# Fitting a nanobody to the transposase RayT

The surface this nanobody covers on RayT, a REP element-mobilizing transposase from Bacteroidota, is largely helical, with loops alongside. It mixes nonpolar patches with charged and polar side chains.

Target sequence: MGFKYSITTNEKYFLTITVVDWVDVFTRKELAAVIVDALNYCIEHKGLQVYAWCLMPSHLHLIASTNNDEILLSDVMRDFKKFTSKEVVKTIQLIPESRREWLLNKFEFAGRYNPKIKNYKFWQDGLHPIEVTSNKFTDQKLNYIHQNPVEAGIVYSAKDYILSSAAVYAGEYPGLVKVTILE

Starting nanobody: DVQLVESGGGLVQPGGSLRLSCVASGFQMVQYNMGWVRQAPGKGLEWVSDIYVIGFTLYADSVKGRFAISRDNAKNTLYLQMNRLKPEDTAVYYCARHSTFGRQDGDLYALIAGQGTQVTVSS

Here is the predicted structure of the unmutated complex.
């Protein structure tokens, strides 16, 4: 047996979800707020546990699990993607966004070949789950997530990026998202 | 227990100012969208202002330029500074925690609201 293959509610996964065509939507704080709100809602009400997060302009990295053996992480994340997709598209229509027409056309076009999508597709398909099985691998993924904004040139220090758990791991409580600290 | 407790209402003359406070307990305010709604005598609830996670703010047209929402996350307290008050601002003001997640029509919902504080603008 080459790896733990079952998705259980206790297993931790590194997840990446990405906006179609890598569009930089989360540079808008109104759109980033949708993601933060949804993460905390899922933590409080849907059994999600988040150990680390980083919201990049075009994608979200998580280390996450569920807190209940009867709750599949894939189901929680499917609901998260469905809700955030609808709410981001709605918010683009309601805020002063100079790219509004271009963004809506992009997401409408991305959805027109999928009969299960009403009018818009926002997230790429998939979660790209990688099970986090060892302390060394966990530390590597934790560092990767928190260093992403530094490597992208957005901030000089990981803890200065407010859309991640880096500051919480540096001891600055509370962060925007209710993380469970890994030791 | 999650609680919101409003204070700072009172009687004020037209053109005056008041500052409302709302102390939260049982949750970290920085992690939630917060706002103010009001109910004038004989009327339904009217949205006044929101402050979102990450700190951006929105205002109803009727109060824009006169009211300012803010919060102090270290004190877990939400504020509404009300300036140039008018008789039509008379209402019970409620502090609310809300989320867009799970709502059916996409409107903002108050998941939790306080008991309110009375503001009366009268000569």
């Amino acid at each position: 047996m080459g790896f733990k293959y079952s998705i259980t509610t206790n297993e931790k996964y590194f997840l990446t979800i990405t906006v179609v065509d890598w569009v930089d939507v989360f540079t808008r704080k109104e759109l980033a707020a949708v993601i933060v709100d949804a993460l905390n809602y899922c933590i409080e009400h849907k059994g999600l546990q988040v150990y680390a997060w980083c919201l990049m302009p075009s994608h979200l990295h998580l280390i996450a699990s569920t807190n209940n053996d009867e709750i599949l992480l894939s189901d929680v994340m499917r609901d998260f993607k469905k809700f955030t997709s609808k709410e981001v598209v709605k918010t683009i229509q309601l805020i002063p966004e100079s790219r509004r027409e271009w963004l809506l056309n992009k997401f409408e076009f991305a959805g027109r070949y999928n009969p299960k999508i009403k009018n818009y597709k926002f997230w790429q398909d998939g979660l790209h789950p990688i099970e986090v099985t060892s302390n060394k691998f966990t530390d590597q993924k934790l560092n990767y997530i928190h260093q992403n904004p530094v490597e992208a040139g957005i901030v000089y220090s990981a803890k200065d990026y407010i859309l991640s758990s880096a500051a919480v791991y540096a001891g600055e409580y509370p962060g925007l998202v209710k993380v469970t600290i890994l030791e | 227990d999650v609680q919101l407790v409003e204070s700072g209402g009172g009687l004020v003359q037209p053109g005056g100012s008041l500052r409302l406070s709302c102390v939260a307990s049982g949750f970290q305010m920085v992690q939630y969208n917060m706002g103010w709604v009001r109910q004038a005598p004989g009327k339904g609830l009217e949205w006044v202002s929101d402050i979102y996670v990450i700190g951006f703010t929105l205002y109803a047209d009727s109060v824009k330029g006169r009211f300012a929402i803010s919060r102090d996350n270290a004190k877990n307290t939400l504020y509404l500074q009300m300036n140039r008050l008018k008789p039509e601002d008379t209402a019970v003001y409620y502090c609310a925690r809300h989320s867009t997640f799970g709502r059916q029509d996409g409107d903002l919902y108050a998941l939790i609201a306080g008991q309110g504080t009375q503001v009366t603008v009268s000569s």

All structures and binding changes here come from computational prediction, not measurement. Residues are numbered sequentially along each chain, not by an antibody scheme, and every swap is made in the binder, on the best design so far.

## Binder positions 101, 54 and 102, along the target's helices

Given F101N, the model expects greatly diminished binding. The binder's F101 rests against target residues A38, Y41, C42 and F83, whereas the asparagine variant cannot be placed reliably on the target. A small polar amide is probably a poor substitute for a ring on this mostly nonpolar patch, and F101 stays.

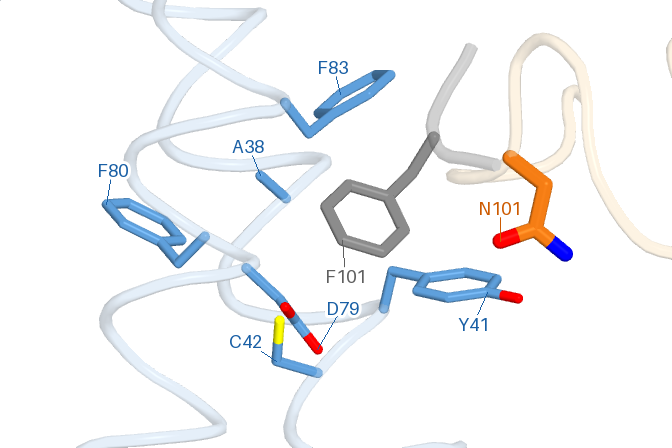
F101N laid onto the earlier design's pose, with the old side chain gray, the new one orange, and target residues including Y41 and F83 blue. Each close-up shows one of several predicted models, with close polar atoms joined by dashes; a bond that most other predictions lack is treated as absent in the text.

What I54L does is boost predicted binding by a large margin. Leucine keeps isoleucine's contacts with target A32, A33 and L163 and also reaches K29. Elsewhere, binder F101 gains target D79, while binder V53 and F56 lose touch with target A33 and K29, respectively. The two side chains are equal in size, so branching farther from the backbone may simply fit better. I54L is carried forward.

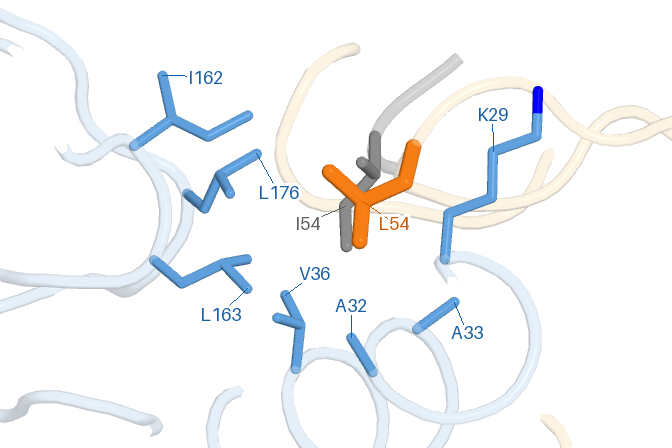
I54L beside target K29, A32, A33 and L163.

For G102D, the prediction is that binding worsens. Glycine and aspartate both only graze target Y41, but the neighboring binder residue F101 loses its contact with target D79. The loop may need glycine's flexibility, or may tolerate a negative charge poorly. The swap is dropped.

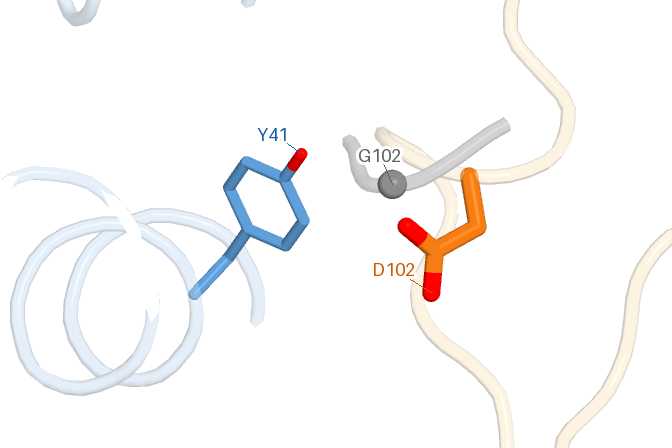
G102D beside target Y41.

## Binder position 31 and the loop around target G175

One would expect the Q31H variant to bind far more weakly than the best design so far. The binder's Q31 hydrogen-bonds through its backbone to target N40 and through its side chain to the backbone of target G175, while lying against L176 and K178. With histidine, the model finds no dependable arrangement of the complex. Histidine can form hydrogen bonds too, but its ring may not put a donor where glutamine does.

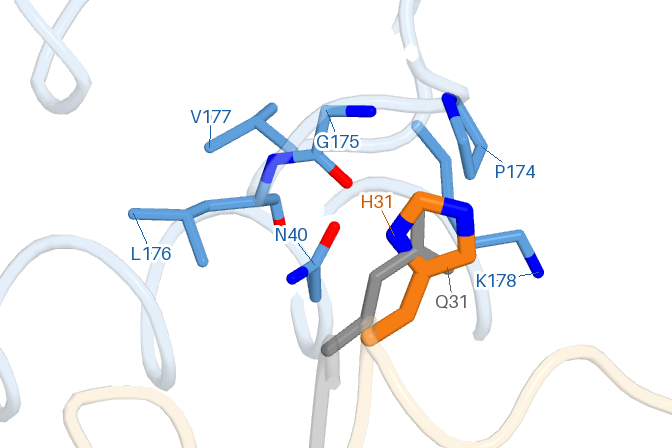
Q31H with target N40, G175, L176 and K178.

Were the binder to take on Q31F, the result would be a large predicted loss of binding. Again the binder's placement is too uncertain to read new contacts. Phenylalanine's side chain cannot hydrogen-bond to target G175, which plausibly contributes. Q31 stays.

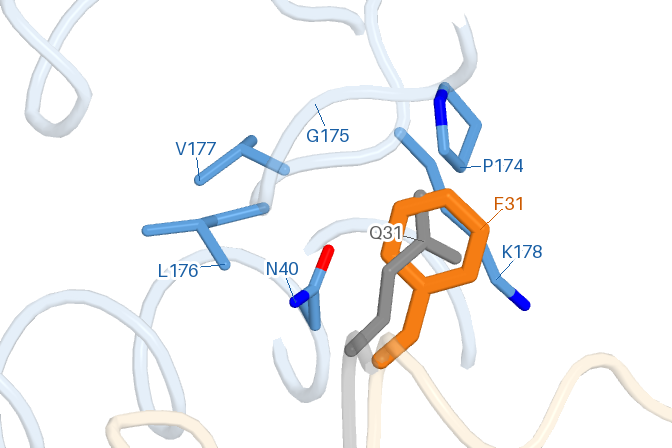
Q31F with target N40 and the loop from P174 to K178.

## The helix carrying target A33, D37 and Y41

Under F101L, predicted affinity goes down. In the best design so far, F101 touches target A38, Y41, C42, K46, D79 and F83, and its backbone hydrogen-bonds to D37. Leucine retains only Y41 and F83. Being nonpolar is apparently not enough here, and the shorter, branched side chain may lack reach. Binder R103 also moves away from the like-charged target K90, but any relief falls short, and the swap is dropped.

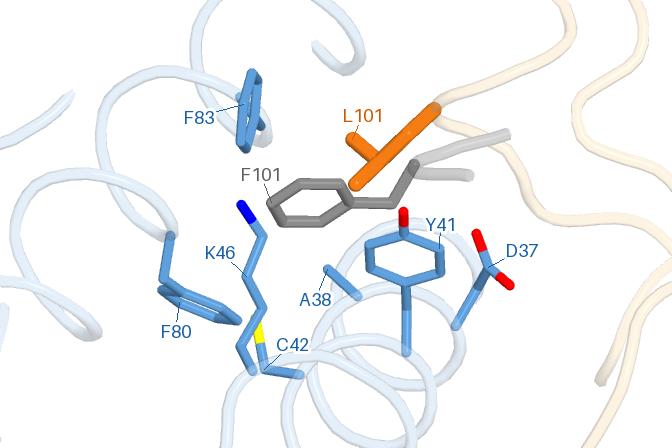
F101L among target D37, A38, Y41, C42 and F83.

Given H98N, the model expects diminished binding. Both histidine and asparagine make only glancing contact with target D37, so the contacts do not explain the result. H98 stays.

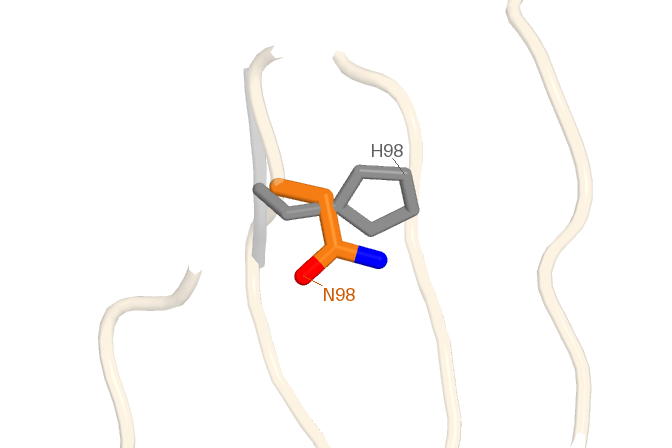
H98N, with no target residue close enough to be drawn.

What V53N does is reduce predicted binding. Valine leans on target V36. Asparagine keeps that contact, adds one with target A33 and hydrogen-bonds to its backbone. An amide must shed water to enter an interface, and the new bond may not repay that cost, so extra contacts need not mean a better design. V53 stays.

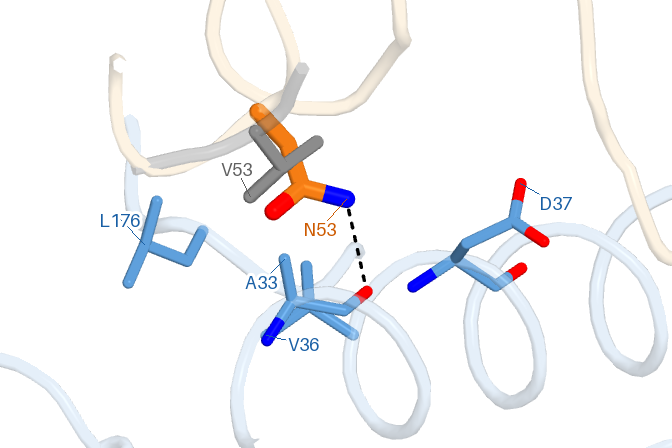
V53N near target A33, V36 and D37.

For F101M, the prediction is that binding improves. Methionine touches the same target residues as phenylalanine and preserves the backbone hydrogen bond to D37, so the contacts alone do not account for the gain. Its flexible, unbranched chain may settle into the patch more comfortably than a rigid ring, while offering reach that leucine lacks and avoiding asparagine's polarity. F101M is carried forward alongside I54L.

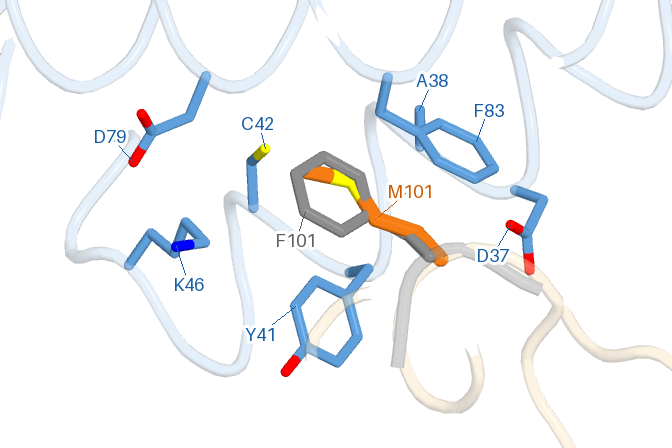
F101M among target A38, Y41, C42, K46, D79 and F83.

## Binder position 109 and target H45

One would expect the Y109S variant to bind more tightly than the best design so far. Tyrosine has no consistent contact with the target, whereas serine hydrogen-bonds to target H45. Binder A110 also comes to rest on H45, and binder S99 on target Y41. The smaller side chain may let this binder loop sit closer to the helix. Y109S joins the retained swaps.

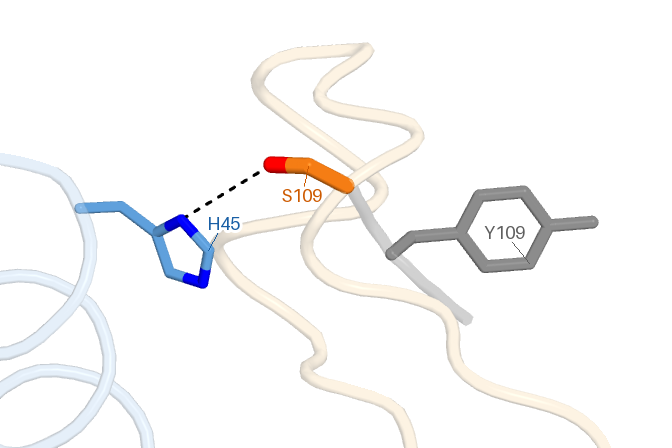
Y109S beside target H45, with the old binder laid onto the new pose.

## The site between target N40 and L176

Were the binder to take on Q31Y, the result would be a steep fall in predicted binding. Tyrosine keeps the backbone hydrogen bond to target N40 and lies against N40, P174, L176, V177 and K178. Binder V30 and V53 also gain contacts, with target P174 and A33 respectively. However, the side-chain hydrogen bond moves from the backbone of target G175 to that of P174. Broader contact seemingly cannot replace glutamine's particular bond, and the swap is dropped.

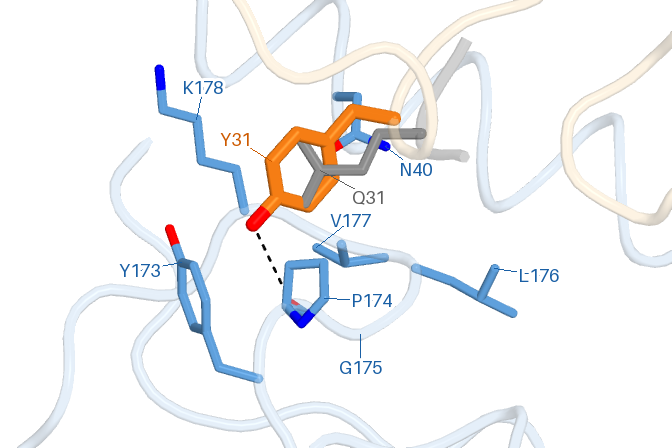
Q31Y with target N40, P174, G175 and V177.

Under Q31L, computed affinity goes down sharply. Leucine preserves the backbone bond to target N40 and touches L176 and V177, but loses the G175 bond and the K178 contact. Together with the histidine, phenylalanine and tyrosine variants, this suggests that the site depends on the length and amide tip of glutamine. Q31 stays.

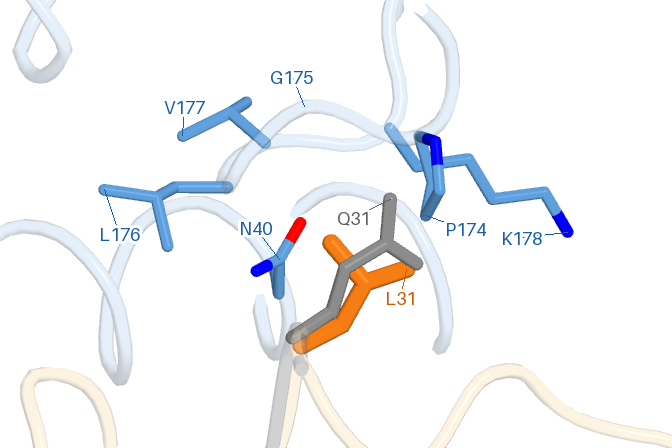
Q31L with target N40, G175, L176 and V177.

## The binder's backbone beside target D37

Given M101P, the model expects much weaker binding. Proline touches target D37, Y41 and F83, but gives up methionine's contacts with A38, C42, K46 and D79. It also lacks a backbone NH to donate to D37. Binder S99 and T100 lose their own bonds to D37, and S99 leaves target Y41. A new backbone bond from binder G102 to D37 and added contacts by binder Y32 and V53 do not compensate. Proline probably both reshapes the loop and underfills the patch, and M101 stays.

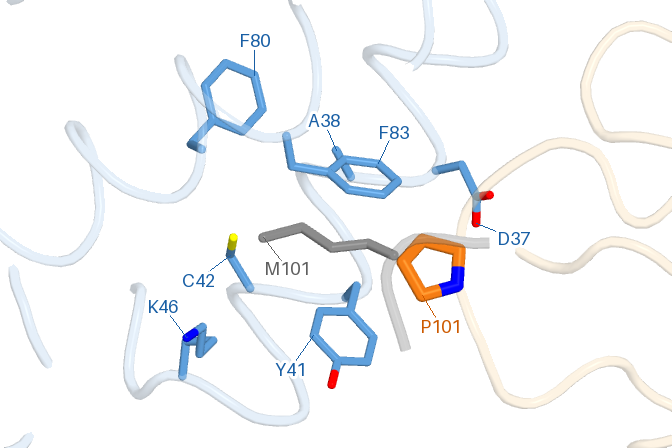
M101P among target D37, A38, Y41 and F83.

## Binder positions 30 and 109

What V30I does is leave predicted binding about as it was. Valine only skims target P174, G175 and L176, while isoleucine makes firmer contact with L176. The extra carbon apparently adds too little to matter, and V30 stays.

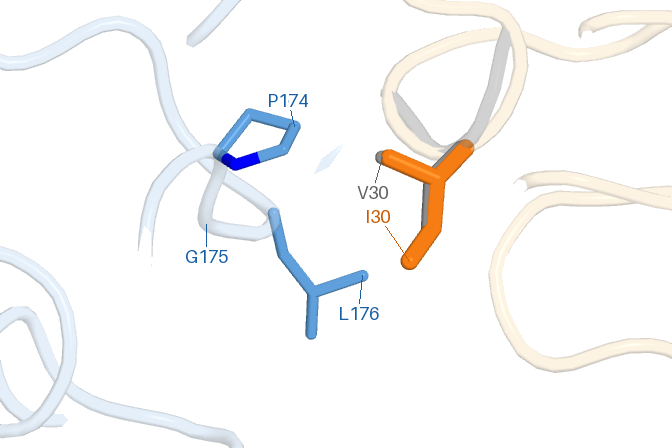
V30I near target P174, G175 and L176.

For S109R, the prediction is that binding roughly holds. Arginine lies against target H45 instead of hydrogen-bonding to it, and binder A110 loses its contact there. Since a long side chain does about as well as serine, neither small size nor the hydrogen bond seems essential. What both share, and tyrosine lacks, is steady contact with H45. S109 stays.

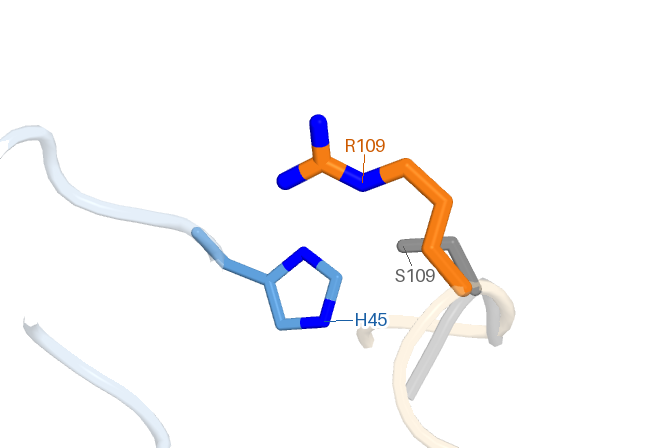
S109R beside target H45.

## The whole interface

The best design overall carries I54L+F101M+Y109S and is predicted to bind far better than the start, with a confidently modelled interface.

Final sequence: DVQLVESGGGLVQPGGSLRLSCVASGFQMVQYNMGWVRQAPGKGLEWVSDIYVLGFTLYADSVKGRFAISRDNAKNTLYLQMNRLKPEDTAVYYCARHSTMGRQDGDLSALIAGQGTQVTVSS

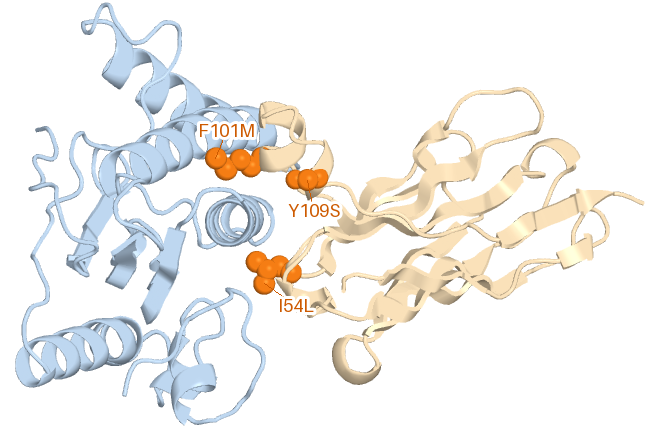
The final complex, with the target pale blue, the binder pale orange, and the side chains changed by I54L+F101M+Y109S as orange spheres.

The predictions favor well-shaped nonpolar side chains against the target's helices. At binder position 101, facing target Y41 and F83, methionine ranks above phenylalanine, and phenylalanine above leucine. At position 54, facing target A32, A33 and L163, leucine ranks far above isoleucine. Among polar contacts, they favor glutamine at 31, bonded to the backbone of target G175, and an intact set of hydrogen bonds from binder residues 99 to 101 to target D37. At 109, serine or arginine can engage target H45, and position 30 accepts valine or isoleucine. Salt bridges from binder R97 to target E44 and from binder D105 to target K46 also appear, though no variant tests them.

The predictions argue most strongly against rings or leucine at 31 and against asparagine or proline at 101. They also disfavor asparagine at 53 or 98 and aspartate at 102.